User: Which surface of the target does this 93-residue minibinder cover? The target is the DNA/RNA-binding protein Alba-like domain-containing protein from Trichomonas vaginalis, or possibly one domain of it.

Target sequence: MEVVNVKQHTQMKTLIEYCEKRIDSDNSPGITIVGEEKAVNKAISIAEILKNKYSLIETTTLEESVAKNEPKLTIYLKKTQNSK

Starting binder sequence: KEKKEKKKKEKEEKKEEEAEELMARAMEFVEGLLENLEEGIELFLEYLPDSDDPEDQEEIEELLKKFERRLEDIALMAIGLFMYRVDRELLRQ

Co-folded model of the target and the binder:
């Protein structure tokens, strides 16, 4: 599953378009979005927008980065494939 | 004694400097979260469908409120983790 690291300086629209291309791919089971520090809100925003457009199952963890003791949010978005 | 008090005063000053630095980082962190929350809300609104149907508008409003609440919840948890770190650093002595 591809990991998308959300950086504070990268526009949300750019990240969303990239994620959309990954989700639209037939070879992808989904994506993982990671945001650290203040980027956690950016990561959640992207995940919620994608869930509004695609049928995705979310699993999310919020943890403290071991090295810096800073928040790290990991969002797993898996595609649902039960149309068959 | 005078030496003991001077050493204690220097230790207190160092703790105050560390606390000020940590609080400044905490303020910057919170400001960044708020900026991202605002940007996220604006972008989420752009992705919501346009509809004149009152049922769709109610559903869209509920989606927006759920989105805002989730952003606030995540921000509060992240602030909590960060402030726990600040408390831990100040109490390390």
């Amino acid at each position: 599953m591809e990991v998308v690291n959300v950086k504070q300086h990268t526009q949300m629209k750019t990240l969303i378009e990239y994620c959309e291309k990954r989700i639209d791919s037939d070879n992808s089971p989904g994506i993982t979005i990671v945001g650290e520090e203040k980027a956690v809100n950016k990561a959640i925003s992207i995940a919620e927008i994608l869930k509004n457009k695609y049928s995705l199952i979310e699993t999310t963890t919020l943890e403290e980065s071991v090295a810096k003791n800073e928040p790290k949010l990991t969002i797993y978005l898996k595609k649902t494939q039960n149309s068959k | 004694k005078e030496k003991k008090e001077k050493k204690k005063k220097e230790k207190e000053e160092k703790k105050e400097e560390e606390a000020e630095e940590l609080m400044a980082r905490a303020m910057e962190f919170v400001e960044g979260l708020l900026e991202n929350l605002e940007e996220g809300i604006e972008l989420f609104l752009e992705y919501l469908p346009d509809s004149d149907d009152p049922e769709d508008q109610e559903e869209i409003e509920e989606l927006l409120k759920k989105f805002e609440r989730r952003l606030e919840d995540i921000a509060l948890m992240a602030i909590g983790l960060f402030m726990y770190r600040v408390d831990r650093e100040l109490l390390r002595q």

Expert: It covers a face made of helices and neighboring strands. The binder's first helix lies mainly along the target's helices, near Met12, Ile16 and Asn41, while its second runs from target Ile44 and Glu48 toward Leu62 and Pro71 on the strands. Every structure and every change in binding described here is a computed estimate, not a measurement.

User: Each candidate mutates the best binder so far, the working design. What is the expected effect of Leu33 to Tyr?

Expert: It is expected to diminish binding. Leu33, in the first helix, rests against target Lys38 and Asn41, with a backbone hydrogen bond to the latter. The tyrosine version has no reliable pose, so crowding by the larger ring is only a guess.

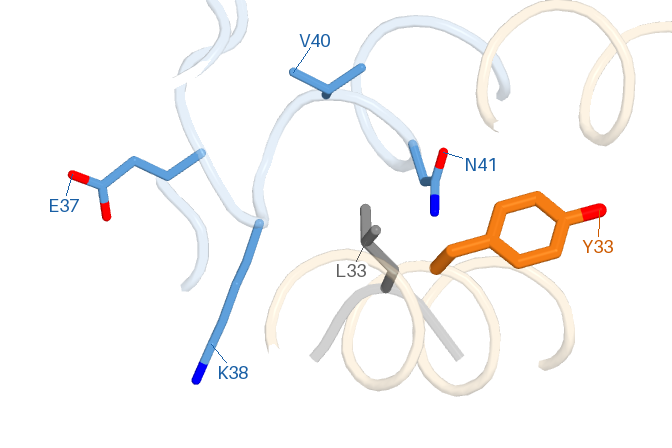
Leu33 to Tyr near target Lys38 and Asn41, with the old side chain gray, the new one orange and target residues blue. Throughout, dashed lines are the polar contacts of just the one model drawn; the text follows the consensus of the predictions, so the two can differ.

User: Should I prioritize Glu39 to Leu?

Expert: There is no particular reason to, as predicted binding is about unchanged. Glu39 touches target Met12, whereas leucine finds no lasting partner, suggesting that this contact matters little. The working design stays.

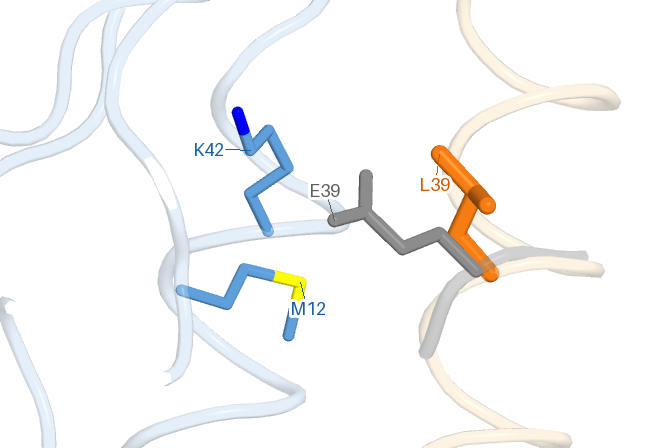
Glu39 to Leu, with target Met12 and Lys42.

User: Would Phe29 to Tyr, Leu63 to Ile, Ala75 to Pro and Ala78 to Tyr together be a gain or a loss?

Expert: A predicted loss. Phe29 and Ala78 both lie against target Pro71, while Leu63 and Ala75 only graze the target. The candidate cannot be placed with confidence. Proline may disrupt the second helix, or the tyrosines may crowd Pro71, but no single mutation can be blamed.

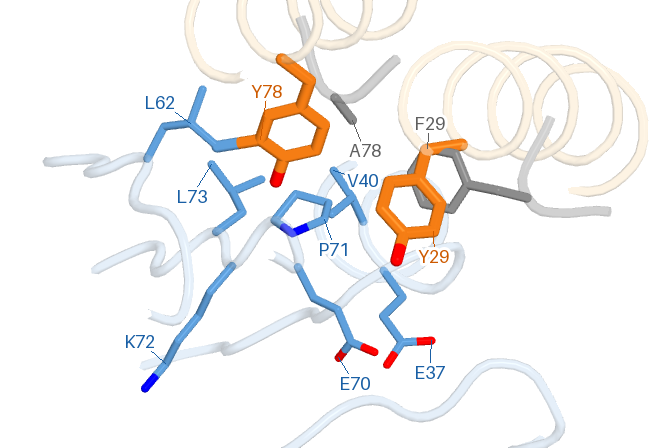
Phe29 to Tyr and Ala78 to Tyr, around target Glu37, Val40 and Pro71.

User: What should I expect from Leu33 to Glu, Asn36 to Tyr, Leu43 to Val and Phe44 to Asn?

Expert: Weaker predicted binding. Along the first helix, Leu33 and Asn36 meet target Lys38 and Asn41, Leu43 sits against target Met12, Ile16 and Ile49, and Phe44 makes only glancing contact. No dependable pose emerges. Shrinking or removing three hydrophobic side chains could cost packing, though their effects cannot be separated.

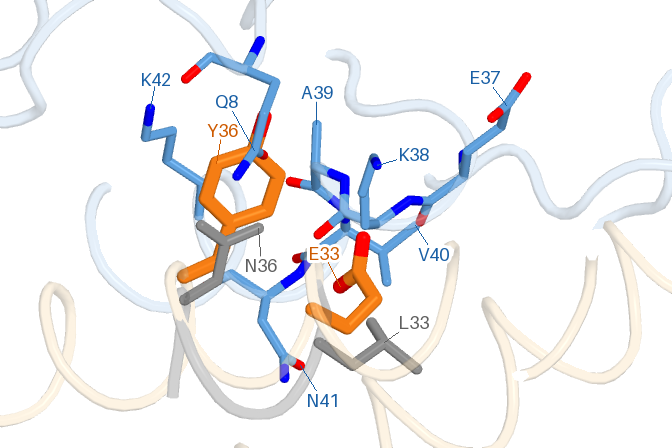
Asn36 to Tyr and Leu33 to Glu, laid onto the earlier design's pose near target Gln8, Lys38 and Asn41.

User: Is Phe29 to Val worth prioritizing?

Expert: No, predicted binding falls. The ring spans target Glu37, Lys38 and Pro71. With valine the placement is uncertain, plausibly because a short, branched side chain cannot cover that span.

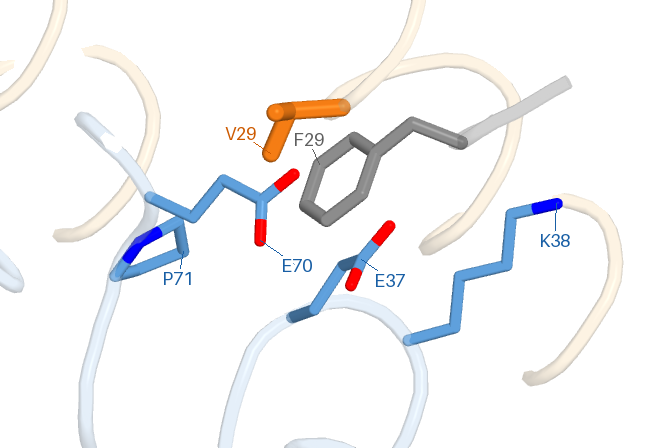
Phe29 to Val, with target Glu37, Lys38 and Pro71.

User: Is Gly40 to Gln with Arg70 to Lys a gain or a loss?

Expert: Neither, in the predictions. Gly40 hardly reaches the target, while glutamine lies against target Asn41 and Lys42 and hydrogen-bonds to Ser45. Arg70 forms salt bridges with target Glu48 and Glu58, and lysine keeps only the second. The pose also shifts. Gains and losses may cancel, and neither mutation is adopted from this candidate.

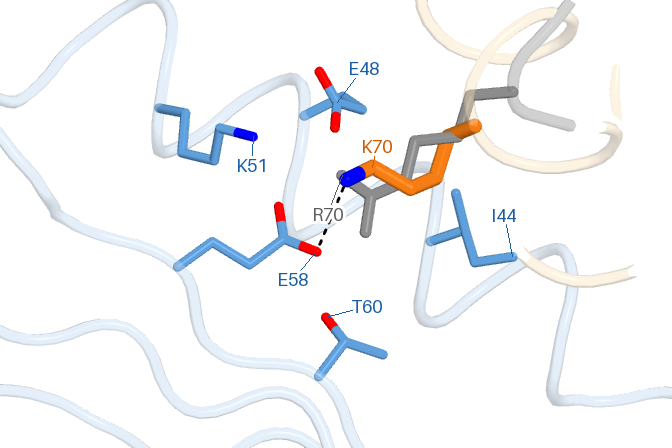
Arg70 to Lys, with target Ile44, Glu48 and Glu58.

User: What is the expected effect of Glu55 to Ile with Ile74 to Val?

Expert: Binding is expected to diminish. Glu55 is in the binder's loop with no steady partner, while Ile74 sits in a hydrophobic patch of target Val40, Ile44 and Leu73. The new pose is too uncertain to show which mutation matters.

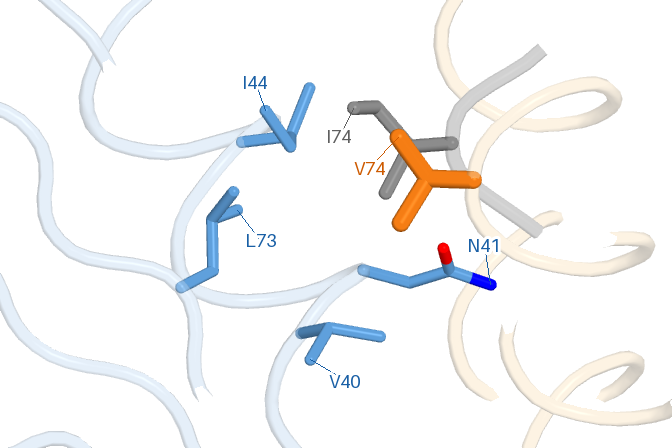
Ile74 to Val, with target Val40, Ile44 and Leu73.

User: Should I prioritize Phe44 to Ile with Arg85 to Met?

Expert: Yes, predicted binding rises, and this becomes the working design. Phe44 only brushes target Glu48 and Ile49, whereas isoleucine settles against target Ser45. Near the end of the second helix, Arg85 touches target Asn69, and methionine lies along target Glu64 instead. Binder Arg25 also gains a hydrogen bond to the target's backbone at Asn69. The binder may seat better, but the credit belongs to the pair.

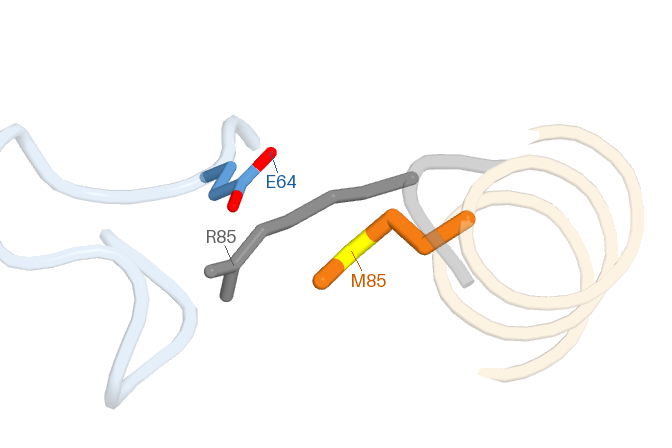
Arg85 to Met beside target Glu64, with the old binder laid onto the new pose.

User: Would Tyr47 to Leu with Leu81 to Phe be a gain or a loss?

Expert: A loss, as modelled. Tyr47 covers target Lys13, Ile16 and Ile49, and Leu81 lies on target Leu62 and Glu63. No trustworthy pose remains. Leucine may cover too little of the helical patch, or phenylalanine may fit the strand poorly.

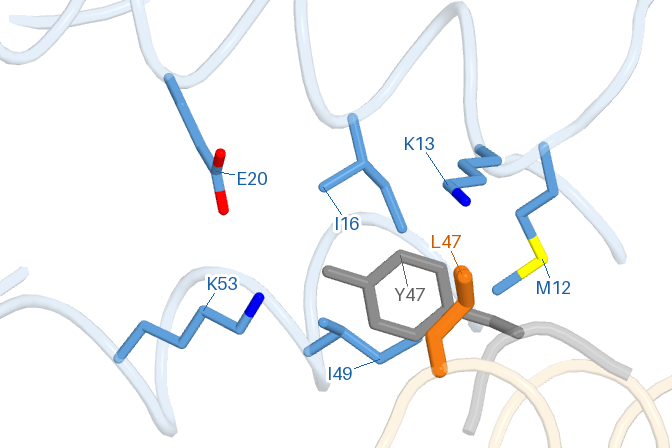
Tyr47 to Leu, with target Lys13, Ile16 and Ile49.

User: What should Leu43 to Val, Tyr47 to His, Leu71 to Pro and Met85 to Phe do to binding?

Expert: They are expected to diminish it greatly. Leu43 now touches target Met12 and Lys42, Tyr47 and Met85 hold the contacts just described, and Leu71 only skims the target. The candidate has no convincing placement. Proline in mid-helix is a suspect, since it lacks a backbone hydrogen-bond donor, but the other three also alter contacts.

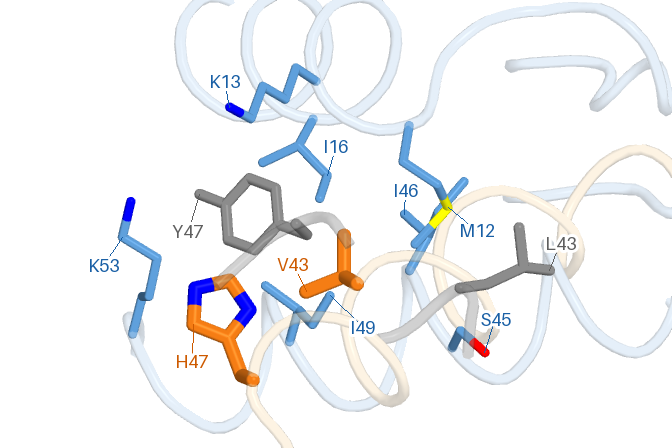
Tyr47 to His and Leu43 to Val, laid onto the earlier design's pose near target Met12, Ile16 and Ile49.

User: Does Phe67 to Tyr deserve priority?

Expert: Yes, predicted binding rises, and the working design takes it up. Phe67, in the second helix, rests on target Ile44 and Ser45. Tyrosine keeps both contacts, adds one with target Glu48 and hydrogen-bonds to target Asn41. The hydroxyl probably helps by finding a polar partner while the ring stays packed.

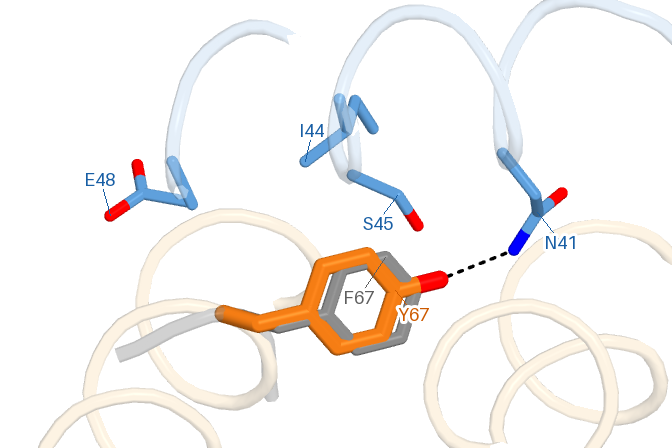
Phe67 to Tyr, with target Asn41, Ile44, Ser45 and Glu48.

User: Is Lys3 to Leu a gain or a loss?

Expert: Neither is predicted, so the working design keeps lysine. The position is at the start of the first helix, where neither side chain makes steady contact with the target.

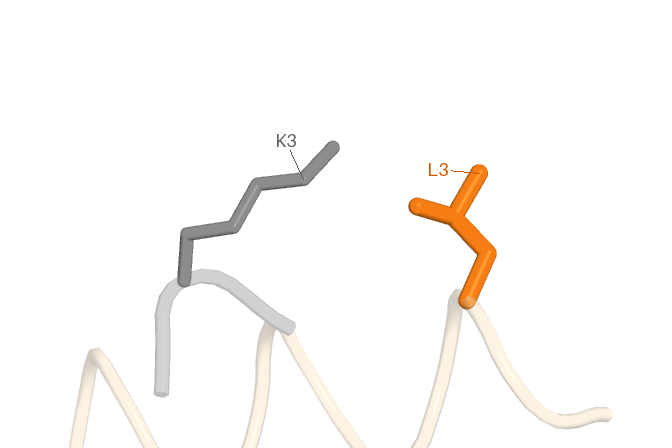
Lys3 to Leu, with the old binder laid onto the new pose and no target residue close enough to draw.

User: What is the expected effect of Met77 to Ile?

Expert: It is expected to diminish binding sharply. Met77 stretches along target Thr60, Thr61 and Leu62, while isoleucine reaches only Leu62. Binder Arg70 also trades its contacts with target Glu58 and Thr60 for a salt bridge to Glu48. This strand seems to need methionine's length and flexibility, beyond mere hydrophobicity.

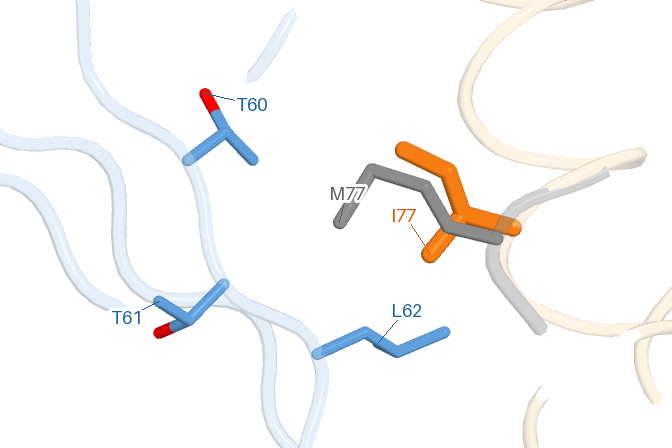
Met77 to Ile, with target Thr60, Thr61 and Leu62.

User: Should I prioritize Lys66 to Arg with Tyr67 to Ser?

Expert: No, predicted binding falls steeply. Lys66 just grazes target Glu48, and arginine forms a salt bridge with it. Serine, however, gives up Tyr67's packing on target Ile44 and Ser45 and its hydrogen bond to Asn41. Losing the ring is the likelier cause, though the two are not tested separately.

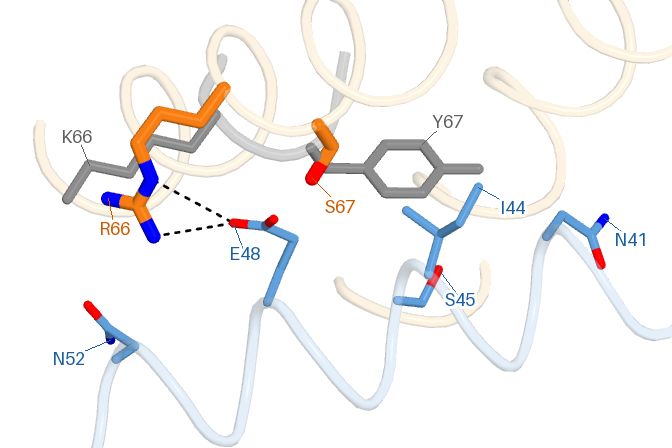
Tyr67 to Ser and Lys66 to Arg, with target Asn41, Ile44, Ser45 and Glu48.

User: Would Gly40 to Gln, Pro49 to Arg, Lys66 to Ser and Ile74 to Val be a gain or a loss?

Expert: A large predicted gain, and all four enter the working design. Gly40 offers only a backbone hydrogen bond to target Ser45, whereas glutamine hydrogen-bonds to it and packs against target Asn41, Lys42 and Ser45. Ser66 replaces a faint contact with a hydrogen bond to target Glu48. Val74 keeps isoleucine's contacts with target Ile44 and Leu73. Position 49 has no steady partner either way, although removing proline might steady the helix.

No mutation earns the credit alone. Gln40 appeared earlier in a neutral candidate and Val74 in a weaker one, so their companions and surroundings probably matter.

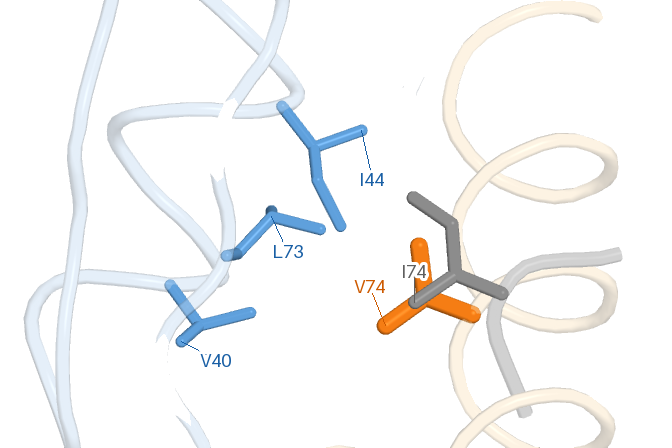
Ile74 to Val, with target Val40, Ile44 and Leu73.

User: What is the expected effect of Asn36 to Ala with Arg70 to Lys?

Expert: Essentially none is expected, and the working design stays. Asn36 by now only brushes the target, as does alanine. Lysine keeps Arg70's salt bridge to target Glu58 and exchanges contact with target Glu48 for Ile44 and Thr60, hydrogen-bonding to the latter. Either positive side chain appears to serve.

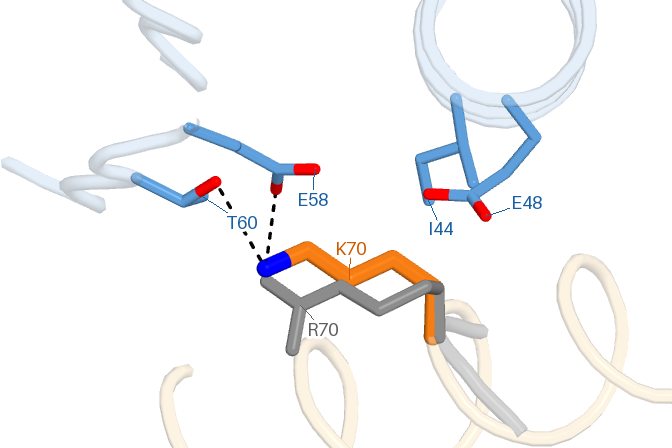
Arg70 to Lys, with target Ile44, Glu48, Glu58 and Thr60.

User: Which design is best overall?

Expert: The one carrying Gly40 to Gln, Phe44 to Ile, Pro49 to Arg, Lys66 to Ser, Phe67 to Tyr, Ile74 to Val and Arg85 to Met. It is predicted to bind far better than the starting binder, with a confidently modelled interface.

Final sequence: KEKKEKKKKEKEEKKEEEAEELMARAMEFVEGLLENLEEQIELILEYLRDSDDPEDQEEIEELLKSYERRLEDVALMAIGLFMYMVDRELLRQ

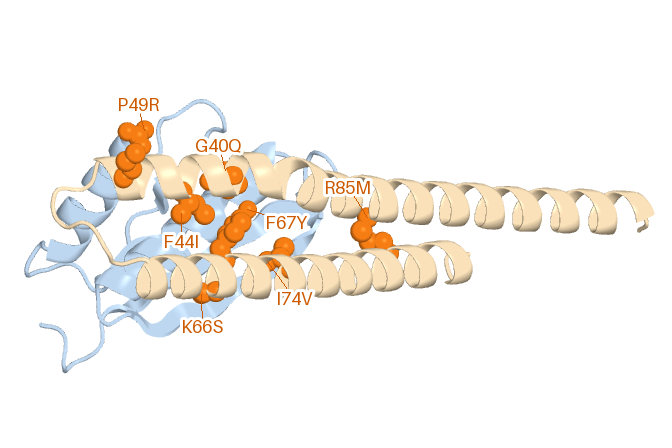
The whole final complex, with the target pale blue, the binder pale orange and side chains that differ from the start as orange spheres.

User: So what does this target want from a binder?

Expert: The predictions favor hydrophobic packing with well-placed polar partners. The clearest preferences, from single mutations, are binder Tyr67, with a ring on target Ile44 and a hydrogen bond to Asn41; long, flexible Met77 along the strand at target Thr60 to Leu62; and Phe29 and Leu33 near target Pro71 and Val40.

Evidence from combined mutations is less direct. It favors aromatic Tyr47 over target Ile16 and Ile49, aliphatic side chains at binder positions 44, 74, 81 and 85, and hydrogen bonds from Gln40 to target Ser45 and Ser66 to target Glu48. Arginine or lysine at binder position 70 pairs with target Glu58.

The predictions argue against valine at binder position 29, tyrosine at 33 and isoleucine at 77. More tentatively, avoid giving up the tyrosines at 47 and 67 or putting proline into the second helix.